The target is the bacterial large ribosomal subunit protein uL23.

Target sequence: MELTSVIIRPIISEKSLNNTAKNRYTFQVHKNATKHEIKNAVENKFSVDVLDVKVVNIRGKKVTFGKKRIAGKKEDKRKAIVTIKAEQKIDAFDLGQEKK

Starting minibinder: HLDYFRQQLPYFYSVNRDMARLFERLLRMLERAVRTGDRREAEEVAILVRAFVIFAQLAIRNAKSERERRGYEYMRRVAKEMYKETKRLIRRL

Nothing was measured in an assay; all structures and effects on binding are a model's predictions.

## Mutant 1: R25M and A51S

R25M in binder helix 2 and A51S in helix 3 left predicted affinity about the same. Methionine still lay against target E14 but lacked arginine's salt bridge, while serine kept target L17 and T20 and lost A21. The salt bridge therefore seemed dispensable, at least in this pairing. The starting sequence remained the working design.

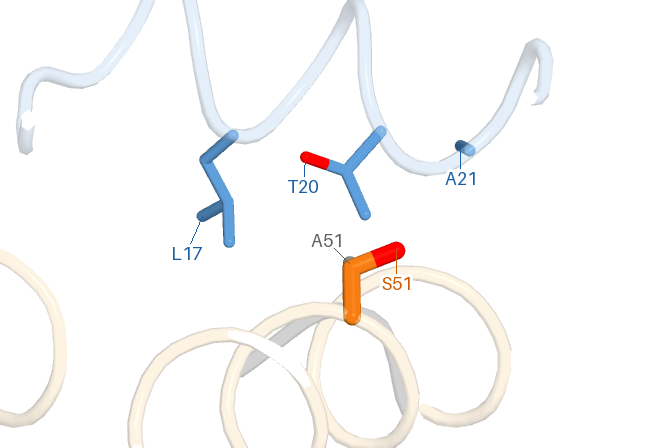
A51S beside target L17, T20 and A21, with the old side chain gray, the new one orange and target residues blue. Here and below, any dashes link polar atoms that lie close in one sampled model; the description keeps to bonds found in a majority of the models.

## Mutant 2: R61M

With R61M in helix 3, the binder was more likely to bind, by the model. Arginine had contacted target F46; methionine reached both F46 and K45. An uncharged side chain probably suited this aromatic ring and neighboring lysine better than a positive one. Although binder L48 and V53 lost contacts with target L17 and F93, respectively, the mutant became the working design.

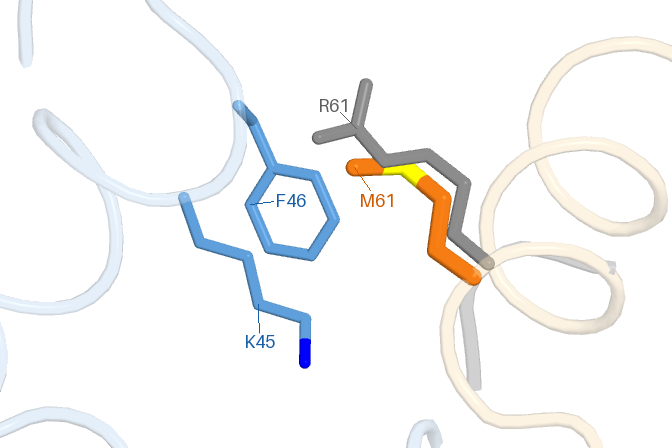
R61M with target K45 and F46.

## Mutant 3: L22Y and Q57L

Pairing L22Y in helix 2 with Q57L in helix 3 lowered predicted affinity. Tyrosine kept target E14, traded S13 for L17 and hydrogen-bonded to N18. Binder position 57 left target F93 and only grazed I90. Binder A51 also lost target L17, perhaps displaced by the tyrosine, but neither mutation was tested alone. Both were dropped.

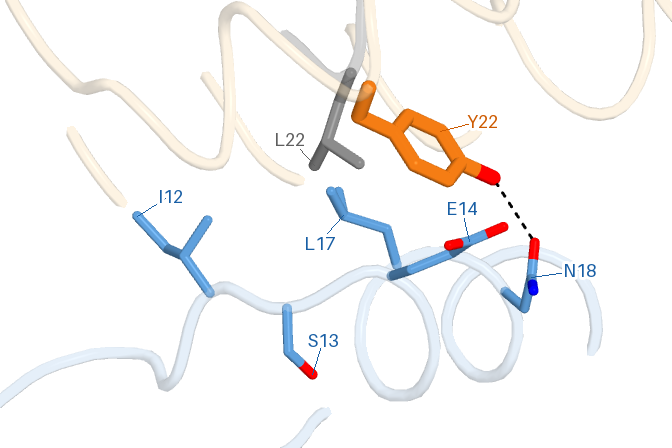
L22Y among target I12, S13, E14, L17 and N18.

## Mutant 4: F55W

F55W, in helix 3, made the binder far less likely to bind, by the model. Phenylalanine had nestled among target I12, S16, L17 and T20, whereas the mutant could not be placed reliably on the target. That site, where a loop meets a helix, probably had too little room for tryptophan's double ring. F55 stayed.

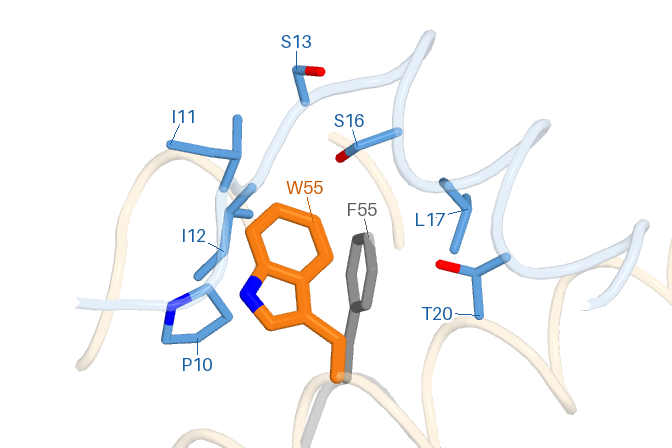
F55W, with the mutant laid onto the earlier design's pose, near target I12, S16, L17 and T20.

## Mutant 5: L48E and M61W

With L48E and M61W, both in helix 3, predicted affinity was far lower. Binder L48 had only brushed target L17, N18 and A21, and M61 had rested on target K45 and F46. The model found no convincing arrangement for the mutant, so the added charge, the added bulk or both could have been responsible. Neither was kept.

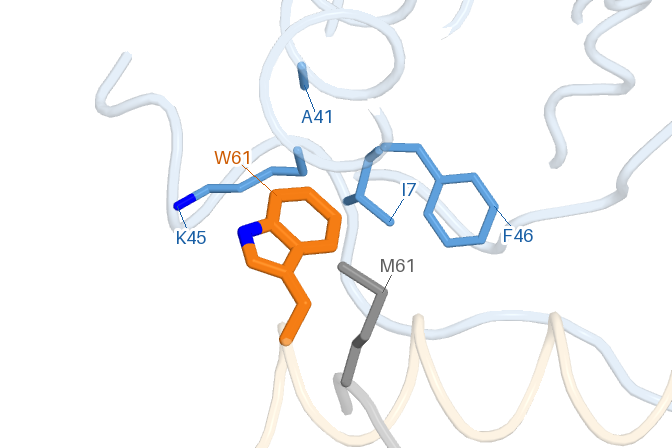
M61W with target I7, A41, K45 and F46.

## Mutant 6: Q57V

The helix 3 mutation Q57V made little difference to predicted affinity. Glutamine had contacted target F93; valine touched both A92 and F93, and binder L48 regained target L17. These extra nonpolar contacts brought no evident advantage, and the working design kept Q57.

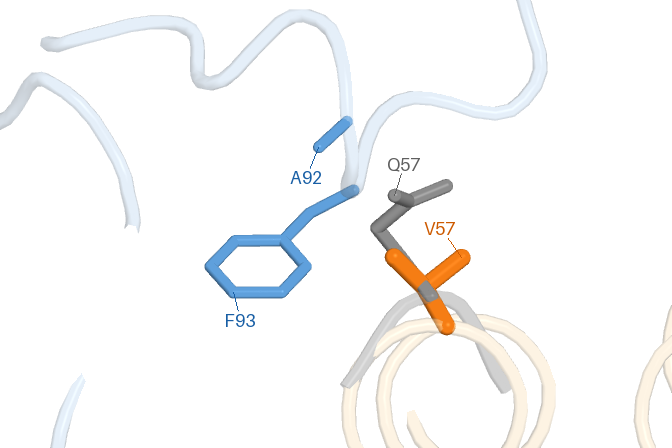
Q57V beside target A92 and F93.

## Mutant 7: R76V and K80I

Together, R76V and K80I in helix 4 gave lower predicted affinity. Both original side chains had formed salt bridges with target D94. Valine made no lasting contact, and isoleucine settled against target F93. Binder A51 and I54 also lost target L17 and T20, respectively. The new hydrophobic contact apparently did not compensate for these losses, and the pair was set aside.

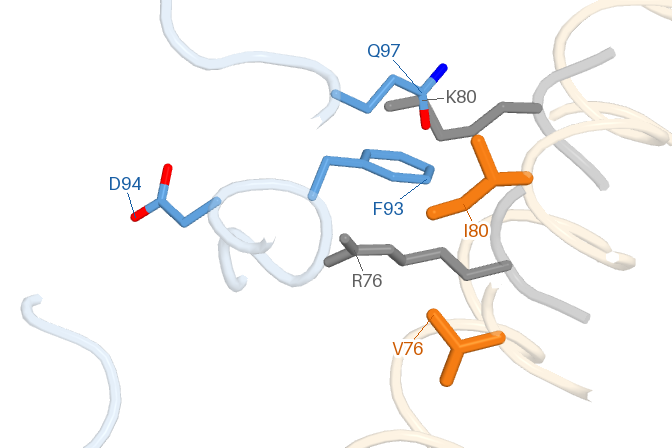
R76V and K80I with target F93, D94 and Q97.

## Mutant 8: I47F and L58W

A mutant carrying I47F and L58W in helix 3 was much less likely to bind, by the model. Binder I47 had touched target A21, and L58 had sat against target P10, F27 and F46. With both enlarged, no dependable complex emerged. Crowding was a plausible cause, though this mutant could not show where. The working design was unchanged.

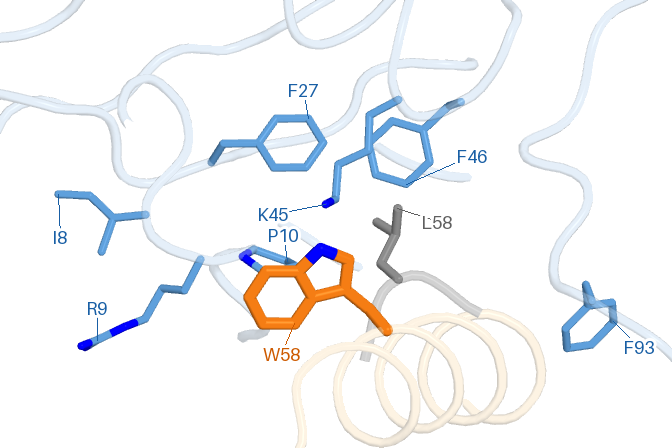
L58W amid target residues including P10, F27, F46 and F93.

## Mutant 9: L58W

On its own, L58W lowered predicted affinity. Tryptophan retained leucine's contacts with target P10, F27 and F46 and added I7 and K45, but binder A51 lost target L17. The larger ring may have shifted helix 3 at the expense of the fit elsewhere. The steeper fall in mutant 8 suggested that I47F had done further harm there. Leucine was retained.

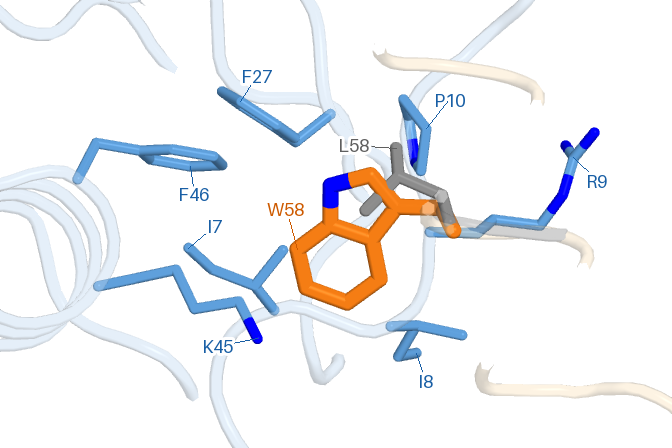
L58W, with the old binder laid onto the new pose, near target I7, P10, F27, K45 and F46.

## Mutant 10: A59F and N62F

A59F and N62F in helix 3 together gave higher predicted affinity. Alanine had made no consistent contact, whereas F59 reached target P10 and I12. Asparagine had touched only target P10, whereas F62 spread across I7, I8, P10, F27, K45 and F46. The rings probably helped by covering this largely hydrophobic surface, although their shares could not be separated. Both joined R61M in the working design.

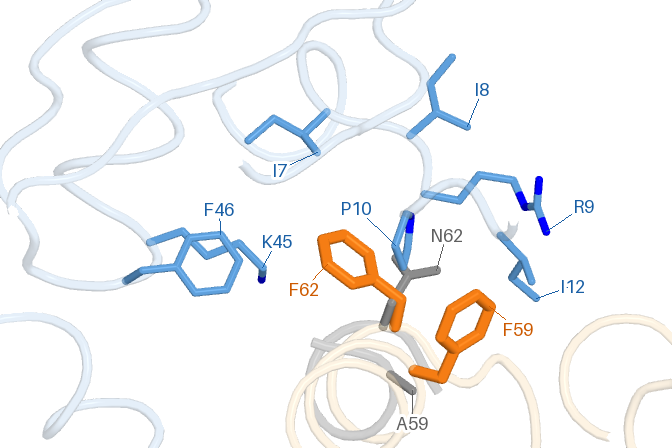
A59F and N62F with target residues including I7, I8, P10, I12 and F46.

## Mutant 11: R25Y and F62S

R25Y in helix 2, combined with F62S in helix 3, left the binder less likely to bind, by the model. Tyrosine stayed against target E14 without a salt bridge, and serine gave up the ring's broad contact, merely skimming target K45 and F46. Binder M61 gained a backbone hydrogen bond to target K45, while binder K80 lost target L95.

Since mutant 1 had tolerated losing the salt bridge, F62S was the likelier cause, though it was not isolated. Neither mutation was carried forward.

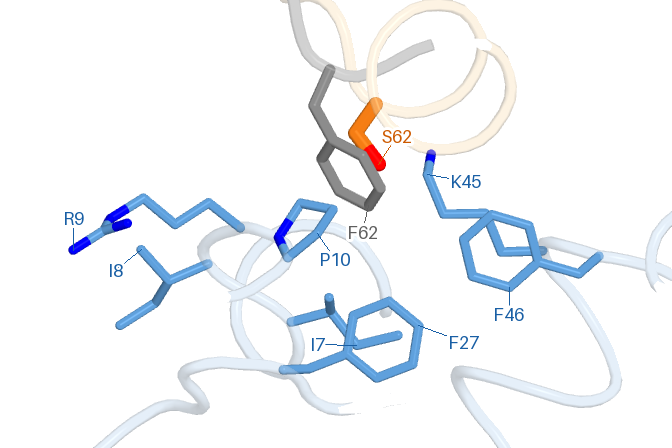
F62S facing target I7, I8, P10, F27, K45 and F46.

## Mutant 12: K84R

After K84R in helix 4, predicted affinity was essentially unchanged. Neither lysine nor arginine engaged the target consistently, and the swap preserved the positive charge, so there was probably little for it to alter. The working design kept K84.

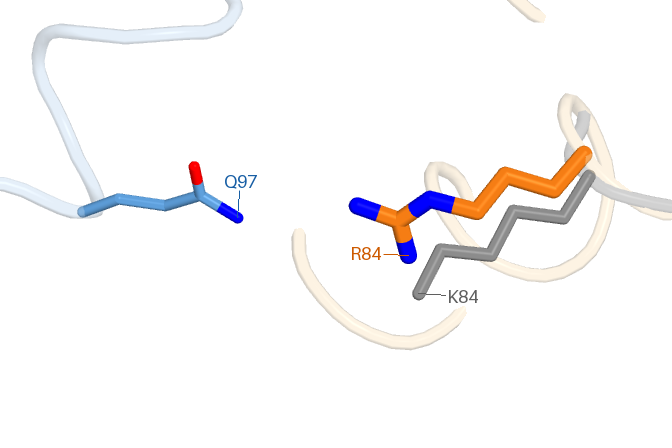
K84R with target Q97.

## Mutant 13: N16M

With N16M, in a binder loop, the mutant was about as likely to bind as the working design, by the model. Asparagine and methionine alike only grazed target I12, suggesting that the position was too peripheral for added hydrophobicity to count. The mutation was not adopted.

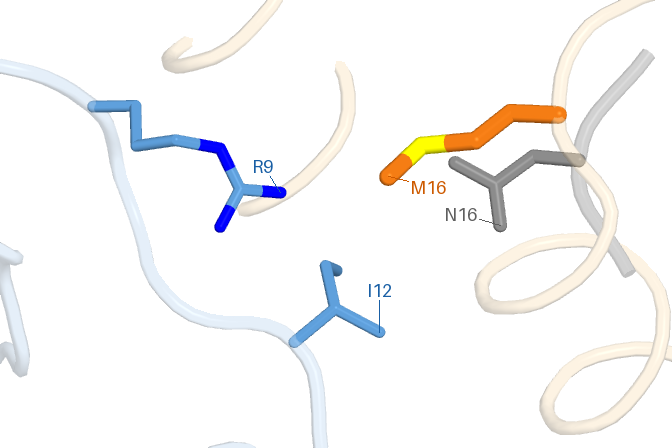
N16M near target R9 and I12.

## Mutant 14: L48P

L48P in helix 3 had no clear effect on predicted affinity. Leucine had contacted target N18, while proline just reached L17. Binder F55 gained target I11 and T20, and binder D18 lost target I12. Proline usually strains a helix, and the contacts did not explain why it was tolerated here. L48 remained.

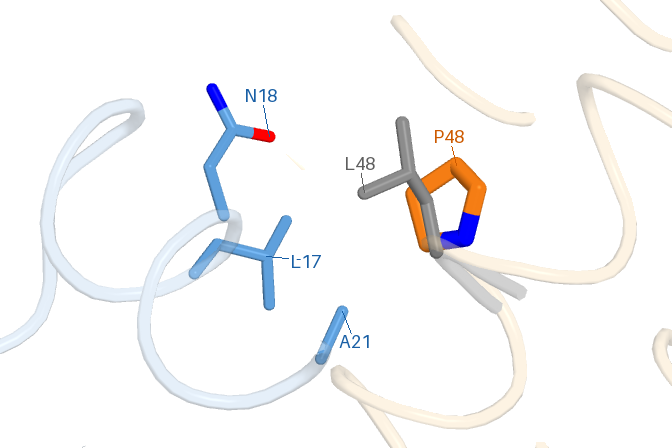
L48P beside target L17, N18 and A21.

## Mutant 15: L22R and L58E

Introducing L22R in helix 2 and L58E in helix 3 made predicted affinity far lower. Binder L22 had lain along target I12, S13 and E14, and L58 against target P10, F46 and F93; the mutant had no reliable placement. Burying glutamate among those nonpolar residues would probably be costly, although arginine could also have contributed. Both were discarded.

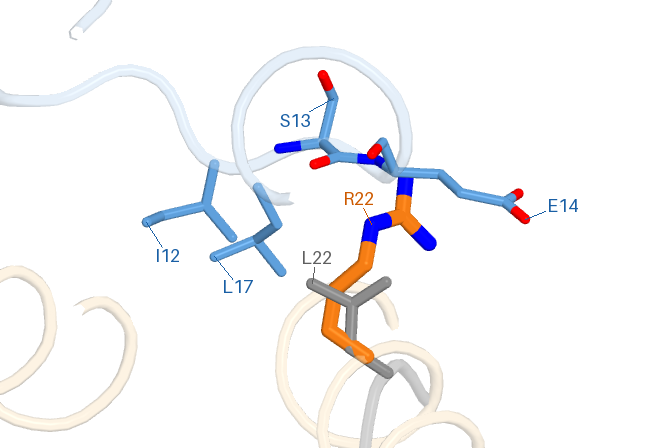
L22R with target I12, S13, E14 and L17.

## Mutant 16: A51M

By the model, A51M in helix 3 made binding less likely. Methionine met the same target residues as alanine, L17, T20 and A21, while binder D18 and L48 lost target I12 and N18, respectively. The longer side chain may have held the surfaces apart, consistent with the tolerance of small serine in mutant 1. Alanine stayed.

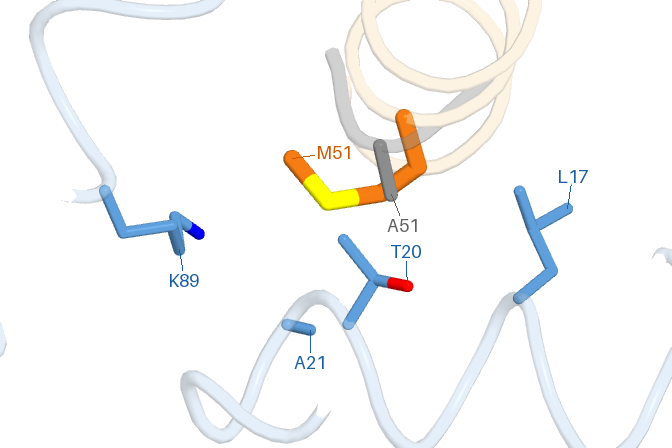
A51M with target L17, T20, A21 and K89.

## Mutant 17: L22Q

The helix 2 mutation L22Q raised predicted affinity. Glutamine kept target I12 and S13 but released E14. Binder F52 gained target I12 and binder F55 gained target P10 and I11, while binder D18 and K80 lost target I12 and L95, respectively. A flexible, neutral, polar side chain may have suited the surroundings of target S13 and let the binder's rings settle against the loop. L22Q entered the working design.

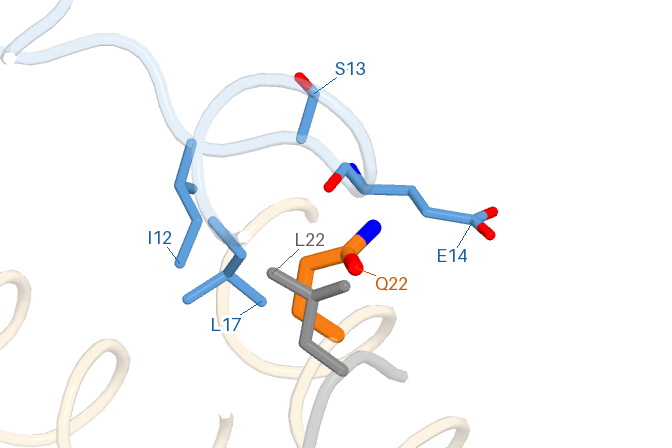
L22Q beside target I12, S13, E14 and L17.

## Mutant 18: L58W and F59Y

With L58W and F59Y in helix 3, predicted affinity was lower. Tryptophan kept target P10, F46 and I90 and added Y25 and F27. Tyrosine kept target P10 and I12 and hydrogen-bonded to the P10 backbone. These gains did not explain the decline, but L58W alone had been unfavorable in mutant 9, making its bulk a reasonable suspect. The pair was rejected.

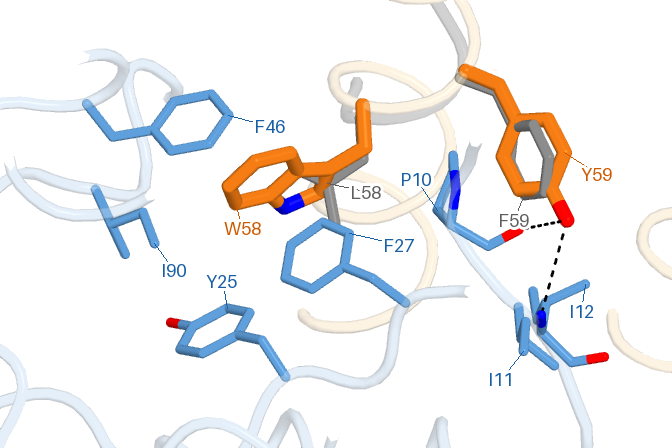
L58W and F59Y among target P10, I12, Y25, F27, F46 and I90.

## Mutant 19: K84R

K84R, now made in the working design containing Q22, left predicted affinity about level. As before, neither side chain at this helix 4 position held a contact with the target, and the mutation was not kept.

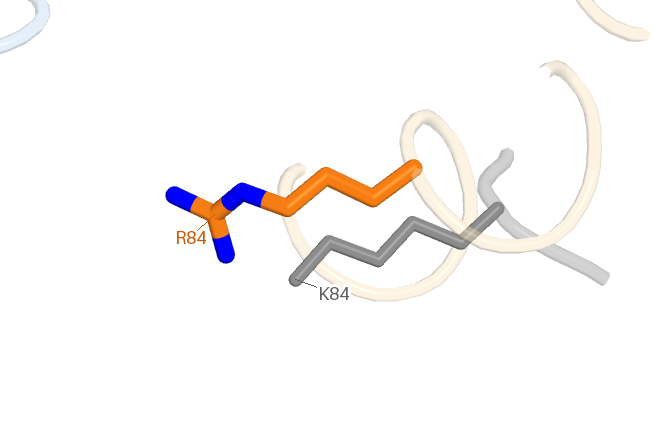
K84R, with no target residue near enough to be drawn.

## The best design

Mutant 17 ranked highest, carrying L22Q, A59F, R61M and N62F. Its predicted affinity was far higher than that of the starting design, and its interface was modelled with confidence.

Final sequence: HLDYFRQQLPYFYSVNRDMARQFERLLRMLERAVRTGDRREAEEVAILVRAFVIFAQLFIMFAKSERERRGYEYMRRVAKEMYKETKRLIRRL

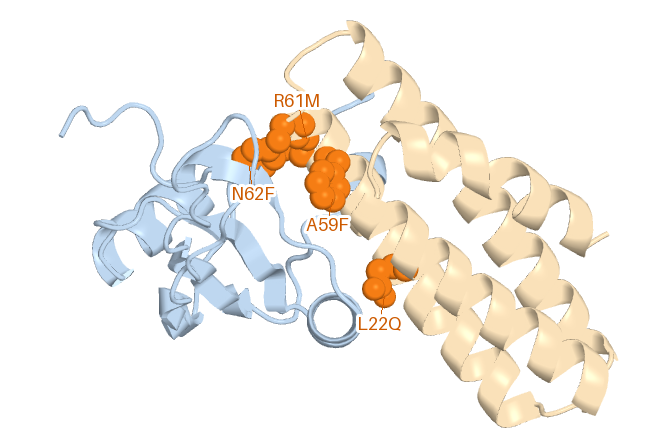
The whole final complex, with the target pale blue, the binder pale orange and side chains that differ from the start as orange spheres.

## What the target wanted

The predictions favored a hydrophobic face on binder helix 3, with each side chain sized to its site. F55 lay between the target's P10–I12 stretch and its S16, L17 and T20, while L58 fitted against target P10, F46 and I90. Phenylalanines at binder positions 59 and 62, favored as a pair, covered target P10 and I12 and the patch around I7, F27 and F46. Methionine was preferred to arginine at 61, beside target F46, and a small residue suited 51, against target L17 and T20.

Around that core, the model favored glutamine over leucine at binder position 22, next to target I12 and S13. It also preferred R76 and K80, which had paired with target D94 in an earlier design, to a nonpolar pair.

The predictions argued against tryptophan at binder positions 55 or 58 and methionine at 51. Glutamate at 58, serine at 62, tyrosine or arginine at 22, phenylalanine at 47 and the L48E–M61W pair also looked best avoided, although that evidence came only from double mutants. Additional contacts or a new hydrogen bond did not by themselves ensure higher predicted affinity.